The binder covers a mixed surface on an oxidoreductase from Corynebacterium: a loop with hydrophobic residues between glutamates, an arginine-rich strand, and parts of several charged helices.

Target sequence: MREADLRYLQEWVSTHAVVEAFVEPETIVNEMSVVLVDITGEFTRRRIGGPKGIDVISSTLGVPVYDVEETGYPQRMREKIERDRILRKREEQRERREKLQRERGESQ

Starting antibody Fv: VH: EVQLQQSGAELVRPGASVKLSCTASGFTITDYYMHWVKQRPEQGLEWIGRIYLAKGDTRYAPKFQDKATITADTSSNTAYLQLSSLTSEDTAVYYCTRLDLDEEDVSDYWGQGTTLTVSS VL: DIQMTQTTSSLSASLGDRVTISCRASQDVRLFLNWYQQKPDGTVKLLIYYATTLLSGVPSRFSGSGSGTDYSLTISNLEQEDIATYFCQQVKGDTATFGGGTKVEIK

Backbone model:
Amino acid sequence: MREADLRYLQEWVSTHAVVEAFVEPETIVNEMSVVLVDITGEFTRRRIGGPKGIDVISSTLGVPVYDVEETGYPQRMREKIERDRILRKREEQRERREKLQRERGESQ
Amino acid sequence: EVQLQQSGAELVRPGASVKLSCTASGFTITDYYMHWVKQRPEQGLEWIGRIYLAKGDTRYAPKFQDKATITADTSSNTAYLQLSSLTSEDTAVYYCTRLDLDEEDVSDYWGQGTTLTVSS
Amino acid sequence: DIQMTQTTSSLSASLGDRVTISCRASQDVRLFLNWYQQKPDGTVKLLIYYATTLLSGVPSRFSGSGSGTDYSLTISNLEQEDIATYFCQQVKGDTATFGGGTKVEIK
């Protein structure tokens, strides 16, 4: 596990409320990783290298640690992702309206 | 800025071998999974395999196990794809890519592709 | 090895249409599924990872859904720049298998 990633995760825990950790398995495309999720569903992800990284985060972060293959991700994370998608959609709709207004104004 | 610059087009005879290169800038290839992808004319993407130098781990799709050899050189920050015993089936565009799903800002980077033509 | 099937190889739709592209896995991939866009010039980019999560900078008209073996990519309001071929990819197994692709064209 990289020292910079551990420091980042420790800082993230110290600046967010009610943090839980979810260990993701190694896949063909990435190392074993951990997702930290706070009370609002905001999350962050960092690599942990392998099973030894689980021991490091369990002993150093002071938060509950789960296996994502056993528990899944928390509902608050899914809700946060959906809220962010909705906000992005509203912004895109606003940008389209402003583009159309500029095009009509320039035609005049 | 992250970039993957691939070597130029190759025209080779059947039965030969070829070694394609992919040079990274803006990051160190040892820290990431580097993948190779094949695309035959007007066909889909095929995953060839990937290398992860930090663990000395190289994996291949079964179809490419005896066709492809993926290597890398940390001093030049370059990944390589070697293809052996070339046939017309190897005529394709070959991409190198960095796919990173294990950081806060998930990202992918693709080389521009290298066209390989195998012709008598 | 996990096989990925996109049964629709091409489709035509009008600007503003809702377009849904399907992808089926030969076994459960447990949301370890990505969606990619390849533009006509050959440029490839990731749109969605973990089946439903949009990459930063990807327009919100794109969405992913599904679970188990059945997954879909939806474009809620088709735009000219969405003319491309779309590929799913499983990343759960020992390989990173792509689907055959679905080409989207404007009528």

Numbering runs sequentially along each chain. Antibody residues are marked VH or VL, and all others are the target's. Structures and effects alike come from computer prediction, not measurement. Each step is compared with the parent sequence, the best design up to that point.

## Step 1: VH D31L

Problem: What happens when VH D31L puts leucine into CDR-H1?

Solution: Predicted affinity decreases sharply. The aspartate forms a salt bridge with R2, and its backbone hydrogen-bonds to R2 and R47. Leucine cannot pair with a charge, a likely cost beside these arginines, though the variant has no reliable pose to confirm it.

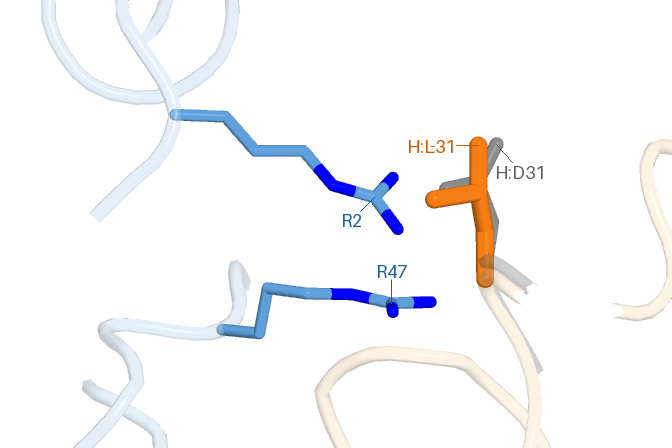
VH D31L overlaid on the parent pose near R2 and R47, with the old side chain gray, the new one orange and target residues blue. These views use one predicted model apiece and draw its polar contacts as dashes; the description keeps to bonds found in a majority of the models.

## Step 2: VH K55S and VL R30L

Problem: How do VH K55S in CDR-H2 and VL R30L in CDR-L1 fare together?

Solution: The modelled interaction gets weaker. VH K55 hydrogen-bonds to the G49 backbone, which serine may be too short to reach. VL R30 makes a salt bridge with E69, which leucine cannot. With the pose uncertain, either loss could be responsible.

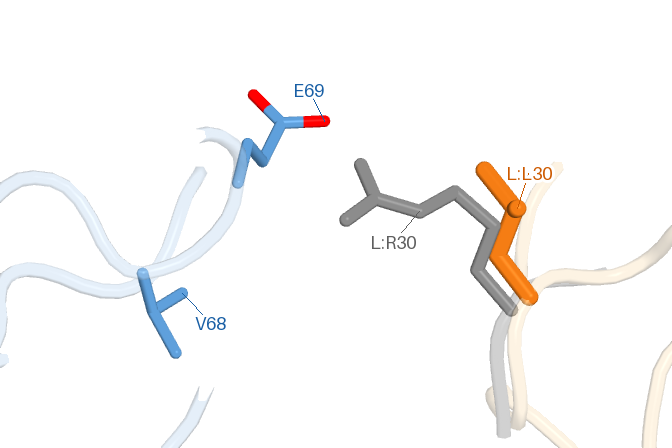
VL R30L overlaid on the parent pose near V68 and E69.

## Step 3: VH D100V and VL D94Y

Problem: What follows from VH D100V in CDR-H3 with VL D94Y in CDR-L3?

Solution: Predicted affinity decreases. VH D100 only grazes R47, and VL D94 only grazes I28. Such light contacts do not explain the result, and the new side chains cannot be placed reliably.

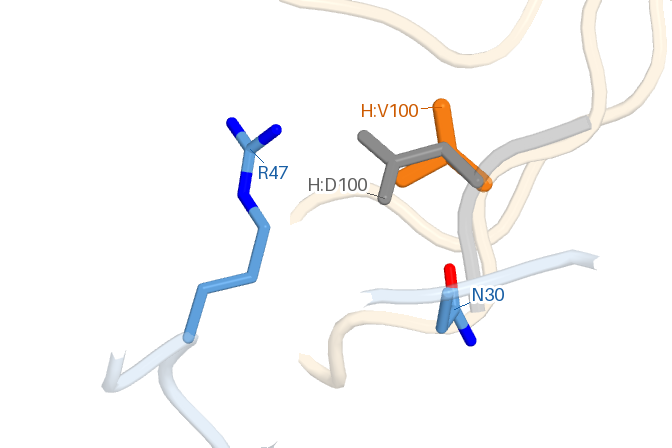
VH D100V with N30 and R47.

## Step 4: VH R50Q and VL V91T

Problem: What does VH R50Q in CDR-H2 do alongside VL V91T in CDR-L3?

Solution: The modelled interaction becomes much weaker. VH R50 hydrogen-bonds to the I28 backbone, while VL V91 lies against I28 and V29. Glutamine shortens the donor and threonine brings a hydroxyl to a hydrophobic contact. Either could hurt, but no dependable pose emerges.

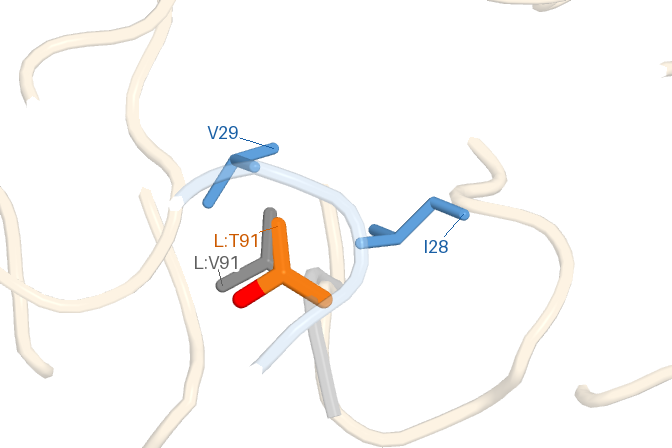
VL V91T overlaid on the parent pose near I28 and V29.

## Step 5: VH L99N

Problem: How does CDR-H3 respond to VH L99N?

Solution: There is a large decrease in predicted affinity. Leucine rests against V29, whose side chain offers an amide no hydrogen-bonding partner. The variant's pose is unresolved, but the result suggests a need for nonpolar contact.

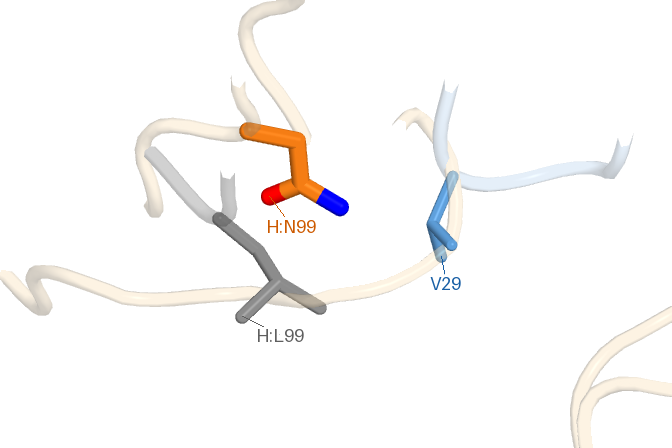
VH L99N overlaid on the parent pose near V29.

## Step 6: VH D31W

Problem: What about an aromatic ring in CDR-H1, with VH D31W?

Solution: Predicted affinity decreases, though less than with leucine. Tryptophan can stack against arginine, but no trustworthy pose shows that here. Both replacements remove the charge that pairs with R2, which probably explains their shared direction.

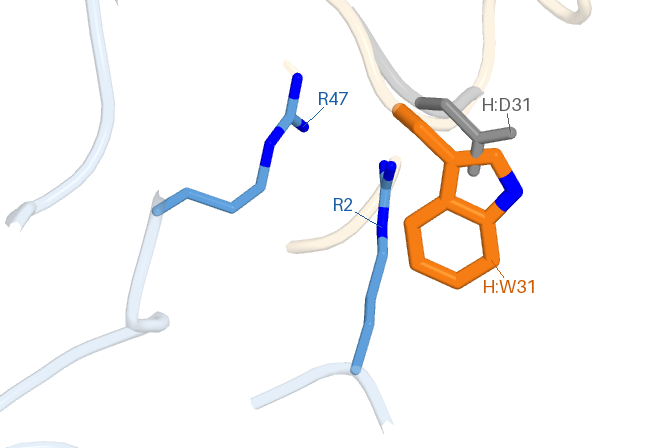
VH D31W overlaid on the parent pose near R2 and R47.

## Step 7: VL G93S

Problem: What is the effect of VL G93S in CDR-L3?

Solution: The modelled interaction gets far weaker, leaving the pose in doubt. Glycine hardly meets I28, so contacts offer little explanation. The loop may need a backbone conformation or tight clearance that suits glycine.

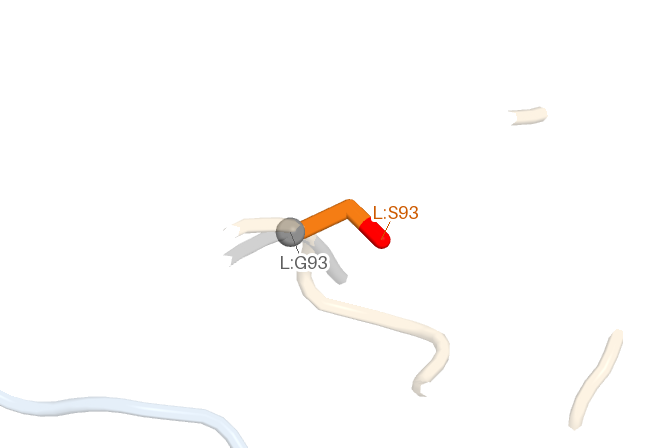
VL G93S overlaid on the parent pose, with no target residue close enough to draw.

## Step 8: VH D57R and VL G93A

Problem: What comes of pairing VH D57R in CDR-H2 with VL G93A in CDR-L3?

Solution: Predicted affinity decreases greatly. VH D57 sits near the like-charged E26, so arginine might seem suitable, but no reliable pose shows them pairing. Losing VL G93 is already costly in step 7 and may mask whatever the arginine does.

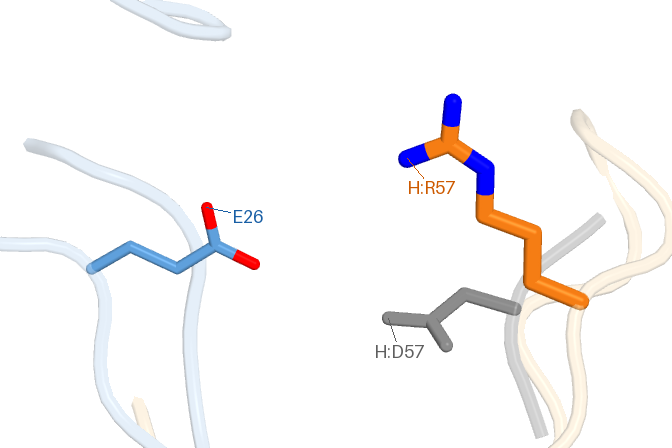
VH D57R overlaid on the parent pose near E26.

## Step 9: VH Y52N and VH E103P

Problem: How does the design respond to VH Y52N in CDR-H2 plus VH E103P in CDR-H3?

Solution: A weaker interaction is modelled, with an uncertain pose. The tyrosine lies against E31 and hydrogen-bonds to it and to R47; the glutamate forms a salt bridge with R47. Asparagine has less reach and proline no charge, so this step alone cannot separate them.

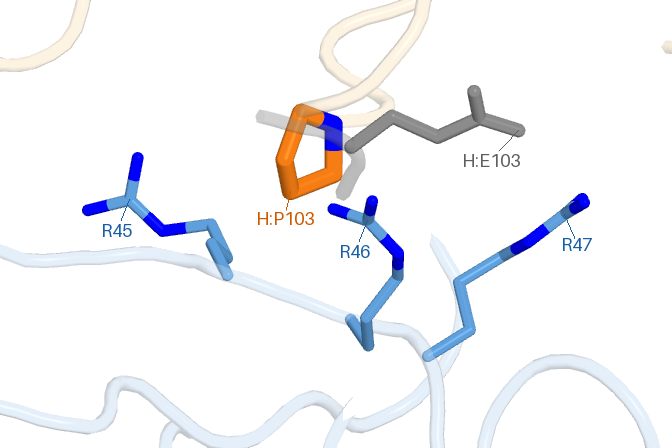
VH E103P with R45, R46 and R47.

## Step 10: VH E103P

Problem: What does VH E103P do by itself?

Solution: Predicted affinity increases. Proline trades the R47 salt bridge for packing against R45 and R46, and may stiffen CDR-H3. The pose shifts: VH L101 gains a backbone hydrogen bond with V29 and VH R50 settles against I28, while VH D31 loses its bond to R47. This becomes the parent sequence, and it points to VH Y52N as the liability in step 9.

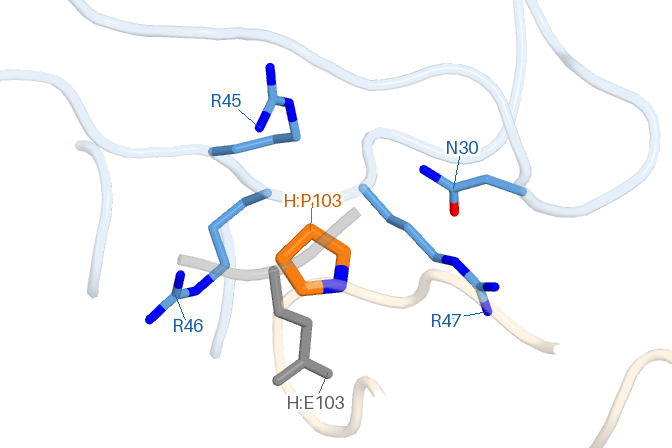
VH E103P with N30, R45, R46 and R47.

## Step 11: VH R50W

Problem: What changes with VH R50W in CDR-H2?

Solution: The modelled interaction gets much weaker. Tryptophan keeps both the packing on I28 and the hydrogen bond to its backbone, so those contacts do not explain the drop. VH Y33 loses touch with I28, perhaps because the rigid ring disturbs its neighbours.

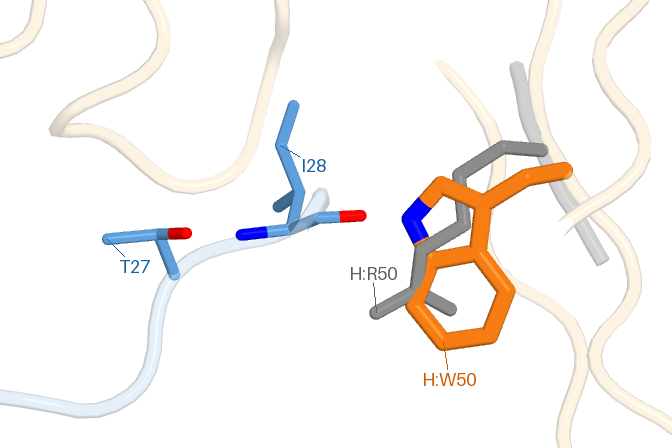
VH R50W with T27 and I28.

## Step 12: VH D57G and VL K92Y

Problem: Where do VH D57G in CDR-H2 and VL K92Y in CDR-L3 lead?

Solution: Predicted affinity increases, and both join the parent sequence. Glycine removes the negative charge near E26. Tyrosine hydrogen-bonds to E69, where lysine had no lasting target contact. Relieved repulsion and the new bond may each contribute.

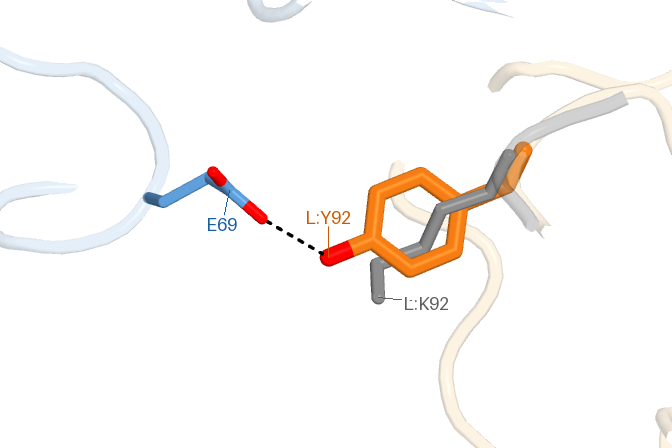
VL K92Y with E69.

## Step 13: VH E104A and VL R30L

Problem: What happens when VH E104A in CDR-H3 accompanies VL R30L?

Solution: The modelled interaction gets stronger, and both are carried forward. Alanine gives up a salt bridge to R46 but still touches it, and removes a like charge near D5. Leucine loses arginine's hydrogen bonds to the V68 and E69 backbone yet stays against E69, where VL Y92 now also packs. Neither substitution is isolated, and VL R30L has a different partner and parent than in step 2.

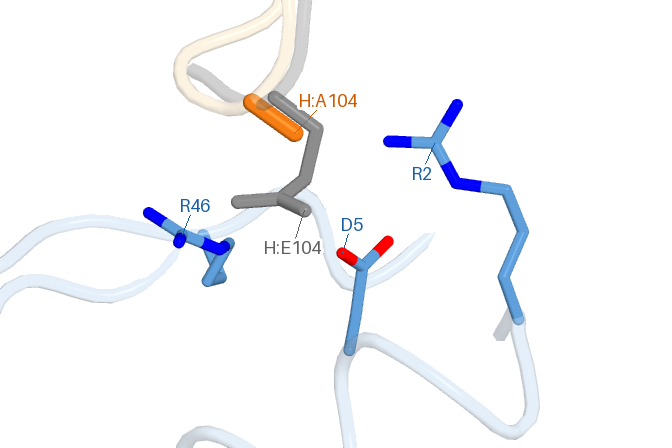
VH E104A with R2, D5 and R46.

## Step 14: VH P103D and VH A104S

Problem: How do the adjacent CDR-H3 substitutions VH P103D and VH A104S fare?

Solution: Predicted affinity decreases. Aspartate keeps contact with R45 but forms no salt bridge, and serine merely brushes R2 and D5. Both positions lose their packing on R46, suggesting that close fit matters more here than polarity.

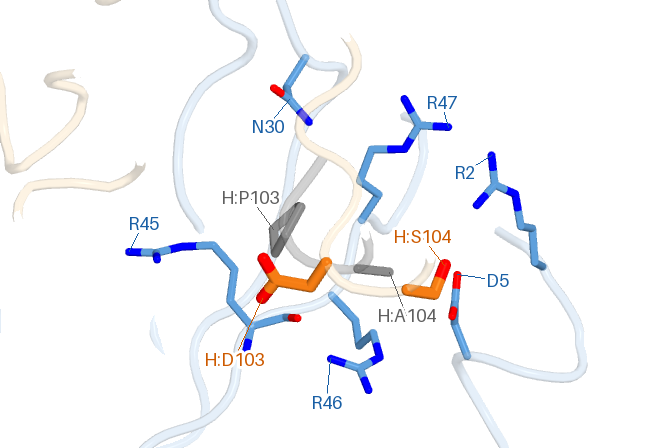
VH P103D and VH A104S with R2, D5, N30, R45, R46 and R47.

## Step 15: VH Y52L and VH D102H

Problem: What results from VH Y52L in CDR-H2 with VH D102H in CDR-H3?

Solution: A far weaker interaction is predicted. Leucine loses tyrosine's hydrogen bond and packing with E31. Histidine touches R46 and R47 but lacks aspartate's salt bridges to R2 and R47. Hydrogen bonds from VH Y33, VH K55 and VH L101 also disappear. Both substitutions may contribute.

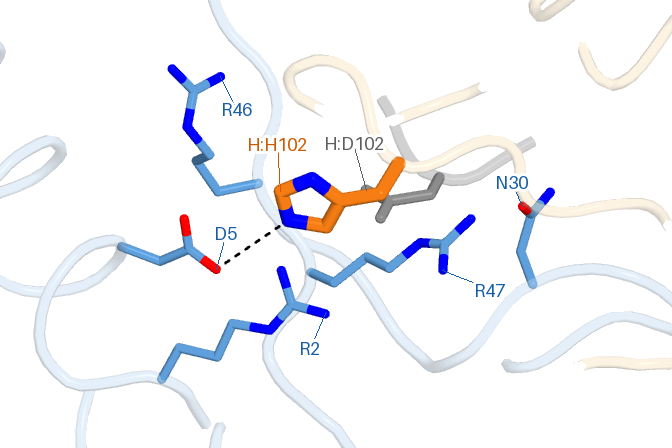
VH D102H with R2, D5, N30, R46 and R47.

## Step 16: VH Y33F and VL L31Y

Problem: What do VH Y33F in CDR-H1 and VL L31Y in CDR-L1 do?

Solution: Predicted affinity is essentially unchanged, and the parent sequence stays. Phenylalanine retains packing on I28, V29 and N30 but loses the hydrogen bond to the E31 backbone. The VL tyrosine keeps leucine's contact with Y73 and adds R78. The effects may be small or may cancel.

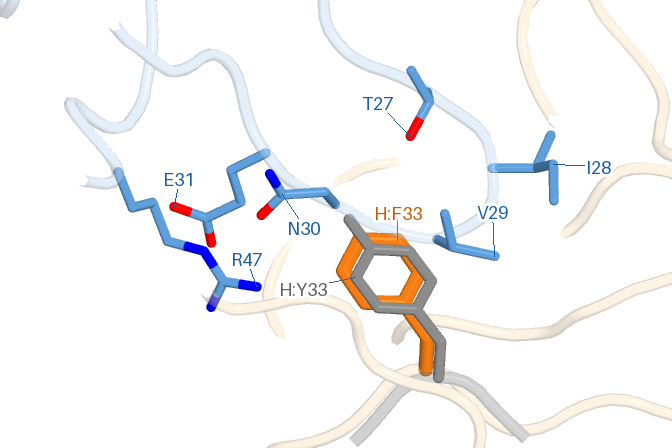
VH Y33F with T27, I28, V29, N30, E31 and R47.

## Step 17: VH D102I and VL L31F

Problem: What is the result of VH D102I in CDR-H3 with VL L31F in CDR-L1?

Solution: The modelled interaction gets weaker. Isoleucine packs more widely, on N30, S33 and R45 to R47, but the salt bridges go, as do the contacts of VH P103 and VH A104 with R46. Phenylalanine meets Y73 and R78 much as tyrosine does in step 16, making the lost aspartate the likelier cause.

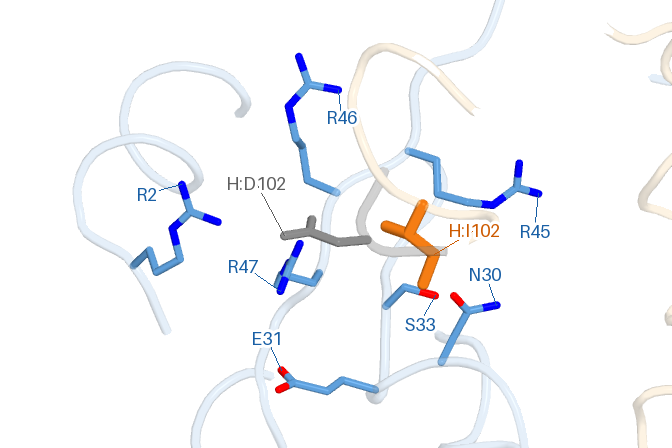
VH D102I with R2, N30, E31, S33, R45, R46 and R47.

## What the target favors

The best design, from step 13, carries VH D57G, VH E103P, VH E104A, VL R30L and VL K92Y. Its predicted affinity is far above the starting design's, and its interface is modelled with confidence.

Final sequence: VH: EVQLQQSGAELVRPGASVKLSCTASGFTITDYYMHWVKQRPEQGLEWIGRIYLAKGGTRYAPKFQDKATITADTSSNTAYLQLSSLTSEDTAVYYCTRLDLDPADVSDYWGQGTTLTVSS VL: DIQMTQTTSSLSASLGDRVTISCRASQDVLLFLNWYQQKPDGTVKLLIYYATTLLSGVPSRFSGSGSGTDYSLTISNLEQEDIATYFCQQVYGDTATFGGGTKVEIK

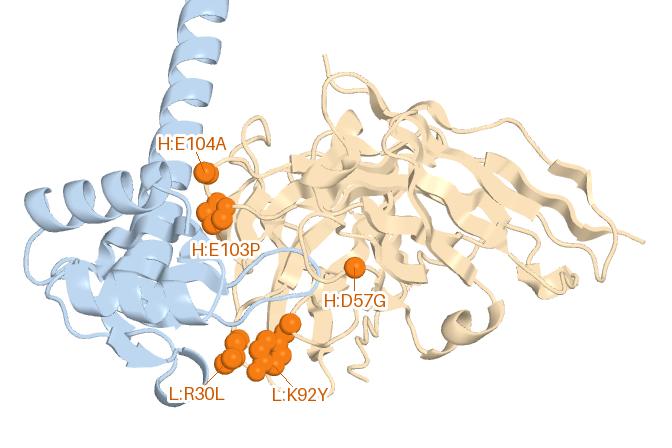
The whole final complex, with the target pale blue, the binder pale orange and side chains that differ from the start as orange spheres.

The predictions favor hydrophobic cover for I28 and V29 from VH Y33, VH L99, VH L101 and VL V91, with VH R50 bonding to the I28 backbone. Tyrosines at VH 52 and VL 92 supply hydrogen bonds to E31 and E69.

Charge appears to help only where it is well placed. Aspartates at VH 100 and VH 102 pair with R47, the latter also with R2, and VH D31 is best retained. Against R45 and R46, compact nonpolar residues at VH 103 and VH 104 are preferred.

The predictions argue against a polar residue at VH 99, tryptophan at VH 50, and replacing VH Y52 or VL G93. Less certainly, since the evidence comes from paired substitutions, they discourage acids near E26 and D5 and trading the salt bridges of VH D102 for extra packing.